Designing an antibody Fv against TusB

The surface covered on TusB, a sulfurtransferase complex subunit from Gammaproteobacteria, is a helical stretch flanked by loops, mixing charged side chains with leucines, alanines and prolines. All structures here were computed, and every ranking reflects a predicted interface rather than a measurement.

Target: MTGRVHVLSKAPDHPRHQRCLTMLGPGDTLVLTATALKRLAHREPLDGVQAGRILALTEAPENLTLPPGCTAITHAAFVEQVLTAHQPVFW

Starting design: VH: EVQLVESGGGLVQPGGSLRLSCVASGFTFSDYDMNWVRQAPGKGLEWLSYIAGNGILIYYADSVKGRFTISRDNAKNSMYLQMNSLRAEDTAVYYCVRENLPSDDSDDPSGFDSWGQGTLVTVSS VL: DIVMTQSPLSLPVTPGEPASISCRSSQSLLDDDIDWLDWYLQKPGQSPQLLIYLASNRASGVPDRFSGSGSGTDFTLKISRVEAEDVGVYYCMQDLLPTTFGQGTRLEIK

Folding the sequences together gives this model.
């Protein structure tokens, strides 16, 4: 059927960050908040993340250069997709 | 001691180009994100651009997107701002700024925790 | 972009009296159970310096007469007893990429 949406705001050194990553499956979508993106992309590439899609929440996606495998989504588009489709898991 | 030293400012005509440099010392440069912030004479602070420690994540303010390019060379402990198509409103002091990110395990201050002395750019015909 | 609005923009204070500066954001700054709001002081002729980080934490060497409070969209910087060395321009800043600053509040001794 459809995968889950996981919203991650936690830093890599937070226990719930790693728990989120272990729960991801290939049909799932990982959404990184701005603060998670900065703290994750600061140190590590996204190569090991096991999700079907990785999205970065940003207010100005055209001003942002992202790691490979990650695409931008505006907050408005995320609210539309999340509120109408699935209960997201917030980590 | 953390030090950030900007250079490359000067007088330039509208439409011209200038390259600013920032040399860092006293810390492991590649562990820190870096920013450029400017301040026009008598005005407030304006954030311009961000670059992650590994150089991959980059962000620009709308006011400079397409004209300015941030880069870093971690082997030289240096950050750069290439400024093209300069305008009179780009006249400002330009600051090199180190950013520390919050961590669950650290009690070190986060935020823009170290600022250079600034370098003046004047765009005038 | 998140708009940061400071009040007042000019703040004359008698030495020894308290001062209070308001900063409001157009969107919540709460993420990861943290308010991503900093305060900076720029003294005359100097570069800005970090004063308060994450709404309420004093940076190293900042006197305890400075305190920050607030959450979400509404934040306050307080100085319990203003001293002559506190003169300068105070900026709030949000750091939910992209970064934006408030307009600044100029504190001066009257």
């Amino acid at each position: 059927m459809t995968g889950r949406v996981h919203v991650l705001s936690k830093a890599p050194d937070h226990p719930r960050h790693q728990r989120c990553l272990t729960m991801l499956g290939p049909g799932d979508t990982l959404v990184l908040t701005a603060t998670a993106l900065k703290r994750l992309a600061h140190r590590e590439p996204l190569d090991g993340v096991q999700a079907g899609r990785i999205l970065a929440l940003t207010e100005a996606p055209e001003n942002l250069t992202l790691p490979p495998g990650c695409t931008a989504i505006t907050h408005a588009a995320f609210v539309e997709q999340v509120l109408t489709a699935h209960q997201p898991v917030f980590w | 001691e953390v030090q950030l030293v900007e250079s490359g400012g000067g007088l330039v005509q509208p439409g011209g180009s200038l390259r600013l440099s920032c040399v860092a010392s006293g810390f492991t440069f590649s562990d820190y994100d870096m920013n450029w912030v400017r301040q026009a004479p008598g005005k407030g602070l304006e954030w311009l651009s961000y670059i992650a420690g590994n150089g991959i994540l980059i962000y620009y303010a709308d006011s400079v997107k397409g004209r300015f390019t941030i880069s870093r060379d971690n082997a030289k402990n240096s950050m750069y701002l290439q400024m093209n198509s300069l305008r009179a409103e780009d006249t400002a002091v330009y600051y090199c700024v180190r950013e520390n990110l919050p961590s669950d395990d650290s009690d070190d201050p986060s935020g823009f925790d170290s600022w250079g002395q600034g370098t003046l750019v004047t765009v005038s015909s | 972009d998140i708009v940061m609005t400071q009040s007042p923009l000019s703040l004359p204070v008698t030495p020894g009296e308290p001062a209070s500066i308001s900063c409001r954001s157009s969107q919540s700054l709460l993420d990861d159970d943290i308010d991503w709001l900093d305060w900076y002081l720029q003294k005359p002729g100097q570069s800005p310096q970090l004063l308060i980080y994450l709404a309420s934490n004093r940076a190293s060497g900042v006197p305890d007469r400075f305190s920050g409070s607030g959450s979400g969209t509404d934040f306050t910087l307080k100085i319990s007893r203003v001293e002559a060395e506190d003169v300068g321009v105070y900026y709030c800043m949000q750091d939910l990429l992209p970064t934006t600053f408030g307009q600044g509040t100029r504190l001066e001794i009257k």

Numbering is sequential along each chain. Binder residues carry VH or VL, and all others belong to the target. At the start, CDR-H2 and nearby framework lay along Ala41 and the stretch from Thr58 to Pro67, CDR-H3 reached Lys38 and Asp13, and CDR-L1 met Lys10, Thr35 and Arg39.

1. VH E99Q + VL D31N ranked far worse than the starting design. VH Glu99 had formed a salt bridge with Lys38, and VL Asp31 had hydrogen-bonded to Thr33 and Thr35. The variant could not be placed reliably on the target. Amides keep the shape of these acids but lack their charge, so lost attraction is a plausible cause.

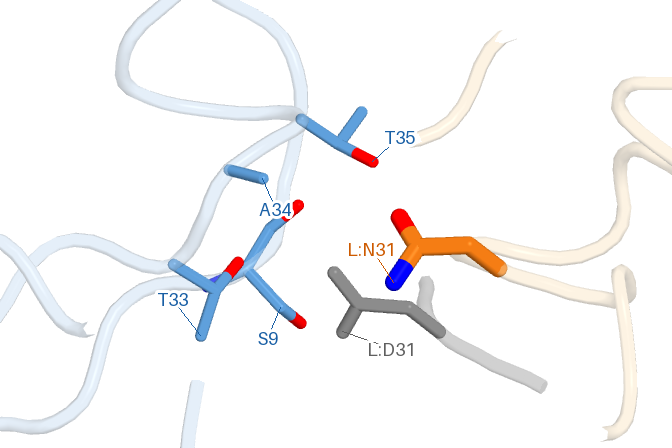
VL D31N beside Ser9, Thr33, Ala34 and Thr35, with the old side chain gray, the new one orange and target residues blue. Only one of the repeated predictions is pictured each time, with dashes for its possible hydrogen bonds; the description keeps to bonds found in a majority of the models.

2. VH E99Q + VL D33V also ranked far worse than the start, again with no dependable binding mode. VL Asp33 had made no lasting contact. Suspicion therefore falls on the change shared with design 1, which removed a charged partner of Lys38, although it was never tested alone.

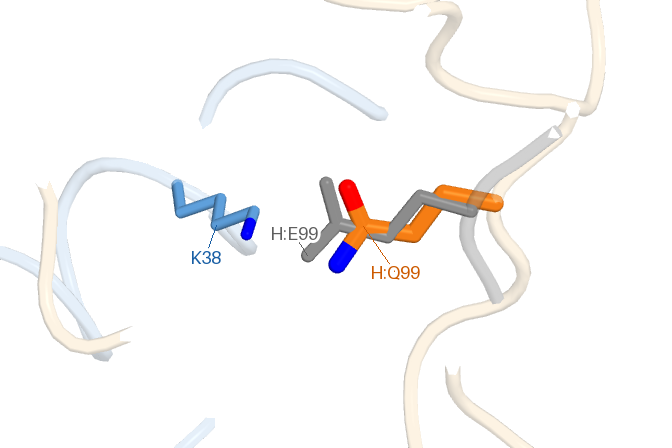
VH E99Q next to target Lys38.

3. VH I56L + VL W36Y ranked better and became the running best. VH Ile56 had rested against Pro67, and leucine, branching farther from the backbone, reached Pro68 too. VL Trp36 had lain against Thr35 and Arg39; tyrosine kept the first contact and hydrogen-bonded to the second. Either closer nonpolar fit or the new polar contact could have helped.

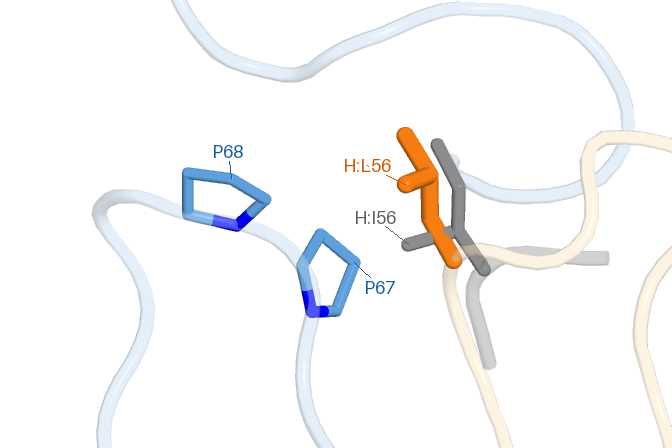
VH I56L with Pro67 and Pro68.

4. VH N54F + L56M + Y59F ranked worse than design 3. VH Phe54 touched Arg43 but lacked the asparagine's hydrogen bonds to the backbone of Ala41 and His42. VH Met56 traded Pro68 for Pro45, and VH Phe59, having no hydroxyl, lost the bond to Thr58. Nonpolar contact apparently did not repay the missing hydrogen bonds.

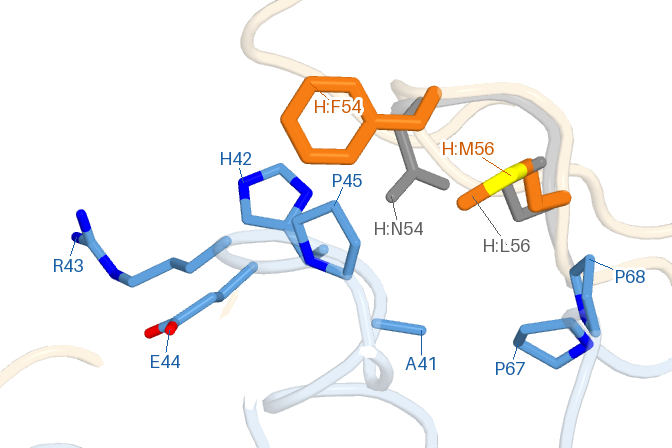
VH L56M and N54F near Ala41 through Pro45, Pro67 and Pro68.

5. VH L57H + VL D95W fell far down the ranking, leaving no trustworthy model of the complex. VH Leu57 had nestled among Leu37, Lys38, Leu66 and Pro67, a largely nonpolar setting probably ill-suited to histidine. Tryptophan meanwhile replaced the salt bridge from VL Asp95 to Lys38 with uncharged bulk. Either could have been responsible.

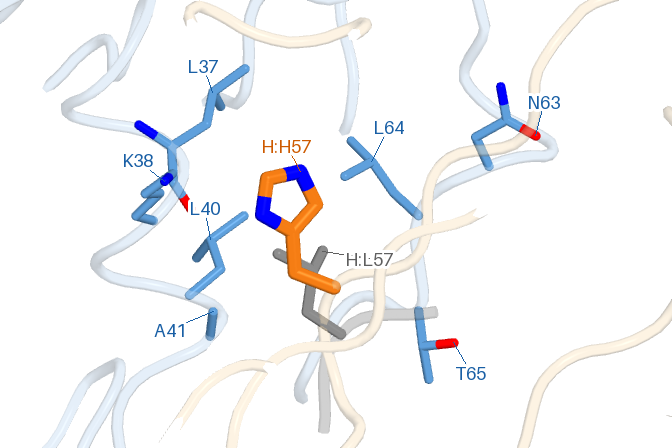
VH L57H among Leu37, Lys38, Leu40, Ala41 and Leu64.

6. VH I58V + VL D32V ranked far worse than design 3. VH Val58 kept the backbone hydrogen bond to Thr65, which needs no particular side chain. VL Val32 still touched Lys10 but could not form the aspartate's salt bridge, and VL Tyr36 lost its bond to Arg39. The missing acid seems the likelier cause.

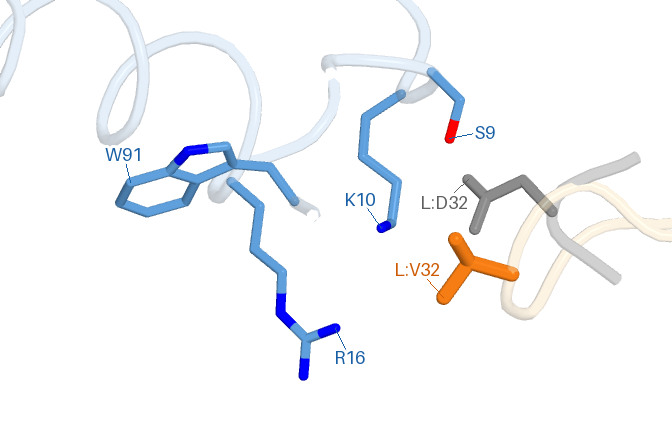
VL D32V with Ser9, Lys10 and Arg16.

7. With VH D31L + VL D32A, the ranking was worse than for design 3. VH Leu31 preserved the backbone hydrogen bond to His42, while VL Ala32 stayed against Lys10 without a salt bridge. Read alongside design 6, this suggests that simply touching the lysine cannot substitute for a charged partner.

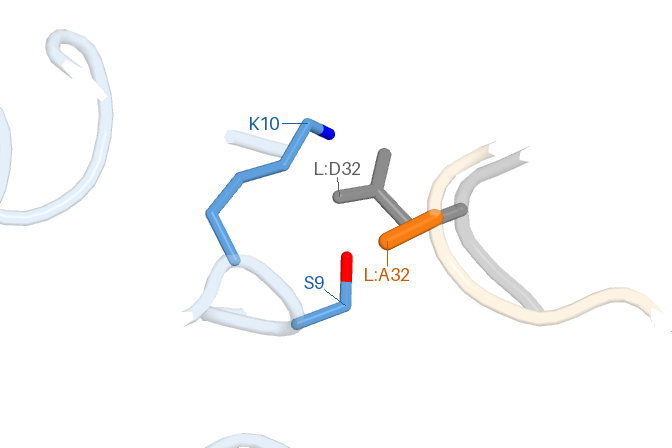
VL D32A beside Ser9 and Lys10.

8. VH D31E + G53P + D104Y ranked better, replacing design 3 as the running best. VH Asp104 had sat near Asp13, acid facing acid. Tyrosine removed that likely repulsion, lay across Asp13, His14 and Pro15, and hydrogen-bonded to Asp13 through its backbone. VH Gly53 had only grazed His42, whereas proline settled against Ala41. VH Glu31 gave up the backbone bond to His42. Charge relief and added packing are both credible explanations.

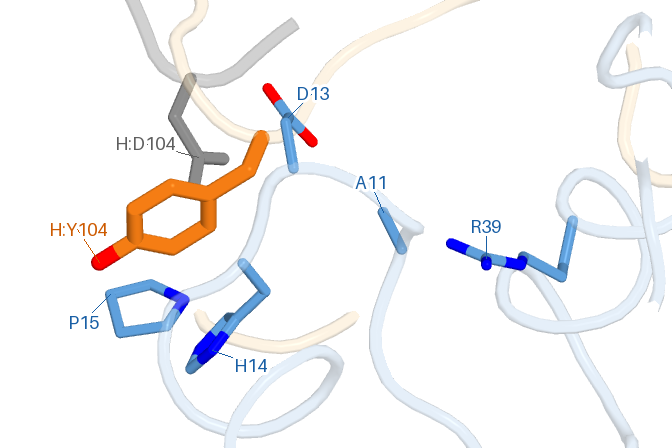
VH D104Y with Asp13, His14 and Pro15.

9. VH N100E + L101Y ranked better than design 8 and was carried forward. VH Leu101 had leaned on Lys38, and the larger tyrosine spanned both Lys38 and Pro12. Neither residue at VH 100 held a steady contact. Lys38 also exchanged its salt bridge with VL Asp95 for one with VH Asp33. The ring's wider reach is the most visible gain, but an indirect effect of the glutamate remains possible.

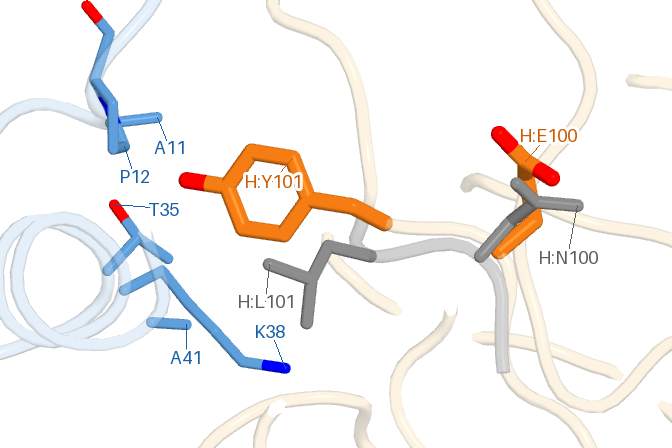
VH L101Y and N100E near Pro12, Thr35 and Lys38.

10. VH N54F + D105K ranked worse than design 9. VH Asn54 had been hydrogen-bonding to the backbone of Leu40 and His42; phenylalanine instead lay along His42, Arg43 and Glu44. VH Asp105 had just brushed Asp13, and lysine found no stable partner. As in design 4, a ring seemed a poor replacement for an amide beside exposed backbone.

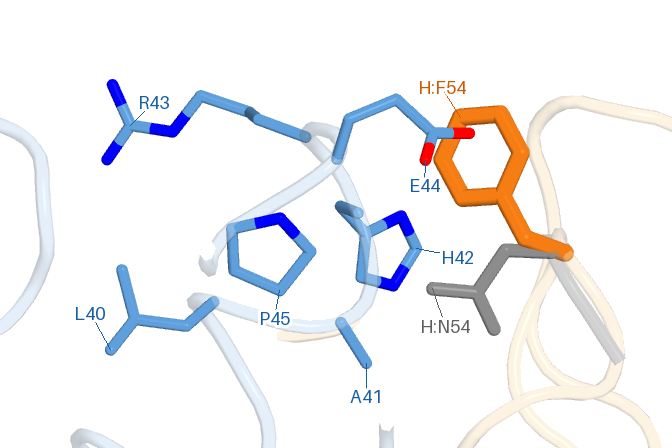
VH N54F along Leu40 through Pro45.

11. VH I58L + Y59K ranked far worse than the running best, and its position on the target was uncertain. VH Ile58 had bonded to Thr65 through backbone, as leucine could in principle. VH Tyr59 had hydrogen-bonded to Thr58 while covering Asn63 and Leu64. Exchanging that flat ring for a flexible, charged chain was probably the greater disturbance.

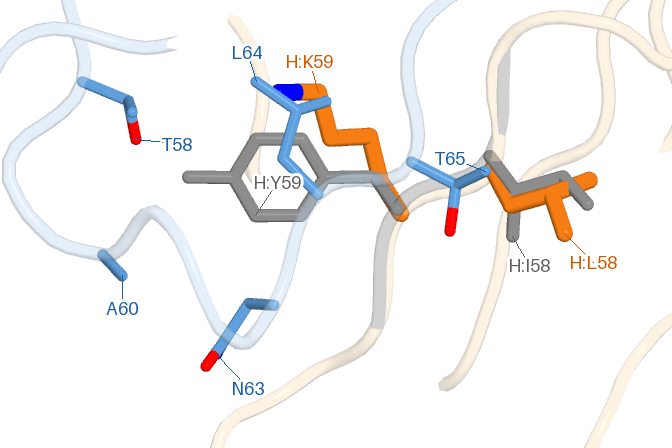
VH Y59K and I58L, laid onto the earlier design's pose, with Thr58, Asn63, Leu64 and Thr65.

12. For VH S103H + VL D32R, the ranking was far worse than for design 9. VH Ser103 had hydrogen-bonded to Asp13, which histidine scarcely reached. VL Asp32, then touching Lys10 and hydrogen-bonded to His14, became an arginine close to Lys10 and Arg16. Repulsion among these positive charges likely compounded the lost bonds.

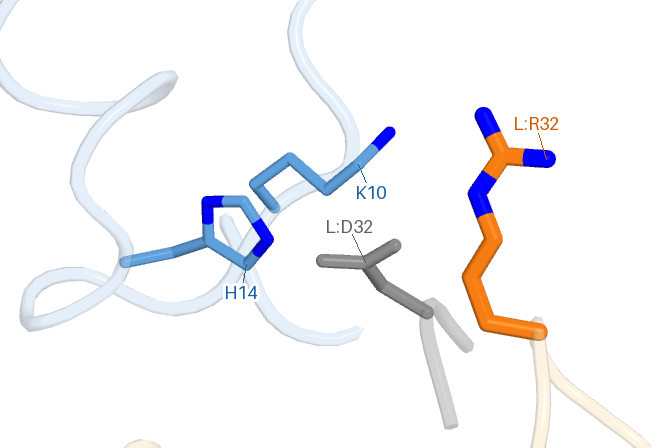
VL D32R facing Lys10 and His14.

13. VH N54G + D105L + VL D31S ranked far worse than design 9. Glycine abandoned the contacts of VH Asn54 with Leu40, Ala41 and His42. The other positions, previously only grazing the target, gained contacts: VH Leu105 met Asp13, and VL Ser31 hydrogen-bonded to Thr35. The missing amide again offers an explanation, though VL Asp32 also traded its His14 bond for a salt bridge to Lys10.

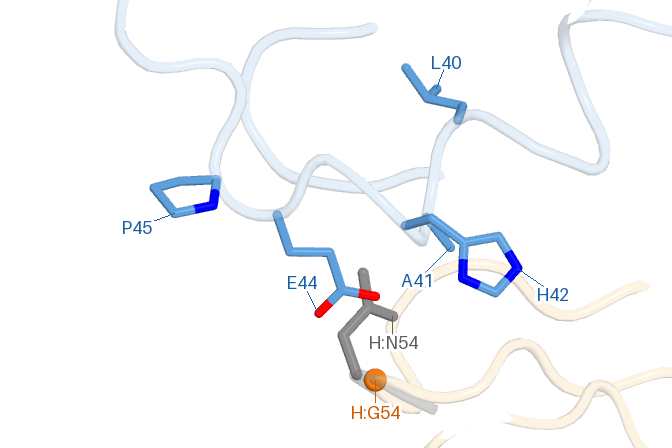
VH N54G beside Leu40, Ala41 and His42.

14. VH Y50G + L57Q ranked far worse and yielded no convincing docked arrangement. In the running best, VH Tyr50 lay against Lys38, and VH Leu57 against Leu40 and Ala41. Glycine removed a whole ring, and glutamine brought polarity to a nonpolar patch, echoing design 5. Both plausibly spoiled the fit.

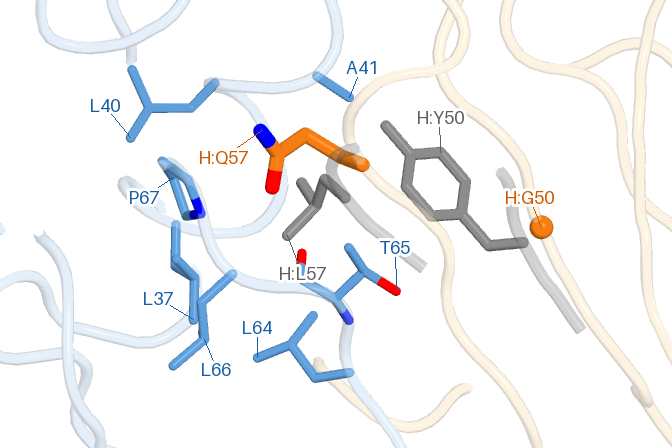
VH L57Q and Y50G near Leu37, Leu40, Ala41 and Leu64 through Pro67.

15. VH Y50L + Y104L ranked far worse than design 9. VH Leu50 hardly reached Lys38, and VH Leu104 kept Asp13 and His14 but lost Pro15. The salt bridge from VH Asp33 to Lys38 also disappeared, as did the bond from VH Asn54 to Leu40. Leucine apparently lacked the reach of tyrosine at one or both positions.

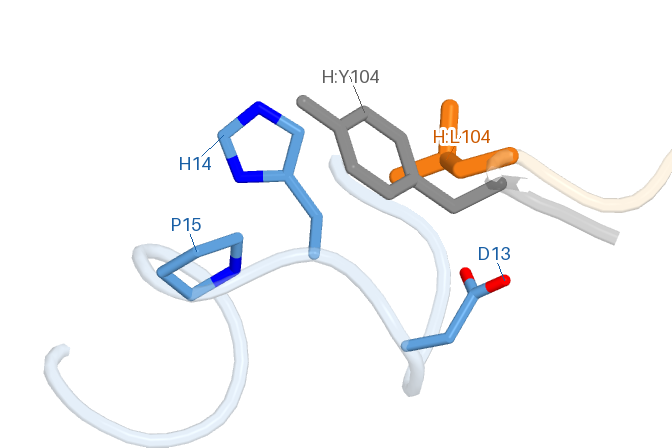
VH Y104L with Asp13, His14 and Pro15.

16. VH Y59P + Y101L ranked far worse than the running best, with no reliable placement. Proline removed the ring and hydroxyl that had met Thr58, Asn63 and Leu64, and may have distorted the strand bonded to the target's backbone. VH Tyr101 had spanned Pro12 and Lys38, but earlier designs had docked with leucine there, making proline the stronger suspect.

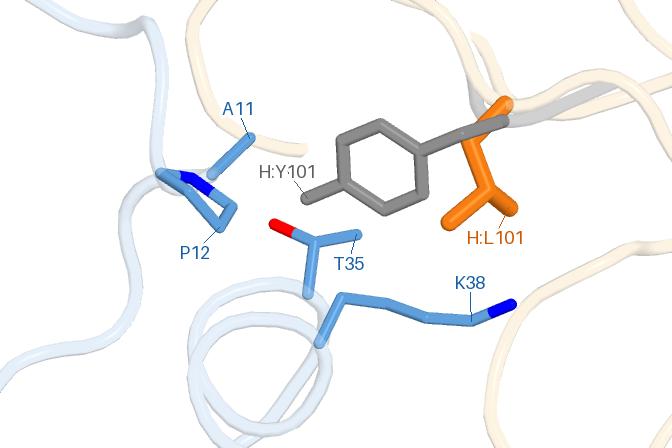
VH Y101L, laid onto the earlier design's pose, near Ala11, Pro12, Thr35 and Lys38.

Design 9 was the overall best and ranked far better than the start. It carried VH D31E + G53P + I56L + N100E + L101Y + D104Y + VL W36Y.

Final design: VH: EVQLVESGGGLVQPGGSLRLSCVASGFTFSEYDMNWVRQAPGKGLEWLSYIAPNGLLIYYADSVKGRFTISRDNAKNSMYLQMNSLRAEDTAVYYCVREEYPSYDSDDPSGFDSWGQGTLVTVSS VL: DIVMTQSPLSLPVTPGEPASISCRSSQSLLDDDIDYLDWYLQKPGQSPQLLIYLASNRASGVPDRFSGSGSGTDFTLKISRVEAEDVGVYYCMQDLLPTTFGQGTRLEIK

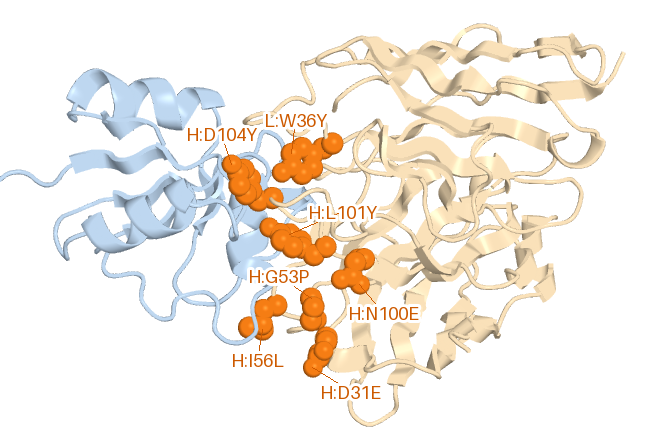
The final complex, with the target pale blue, the binder pale orange and side chains that differ from the start as orange spheres.

What this target wants is partly inferred, because every design combined changes. Around Lys38, the predictions favor acids at VH 33 and 99, with tyrosines at VH 50 and 101. Along CDR-H2, they favor asparagine at VH 54 for the backbone of Leu40 and His42, leucines at VH 56 and 57 for Pro67, Leu40 and Ala41, and tyrosine at VH 59 for Thr58 and Leu64. Backbone bonds from VH Ile58 and Tyr60 secure Thr65 and Asn63, supported by VH Asp62 at Asn63 and VH Lys65 at Glu62.

From Lys10 to Pro15, the predictions favor an acid at VL 32, a small hydrogen-bonding side chain at VH 103 and an uncharged aromatic at VH 104, with VL Tyr36 nearby against Thr35. They argue against placing like charges near Lys10 or Asp13, neutralizing VH Glu99, making VH 57 polar, removing the amide at VH 54, or giving up the interface tyrosines.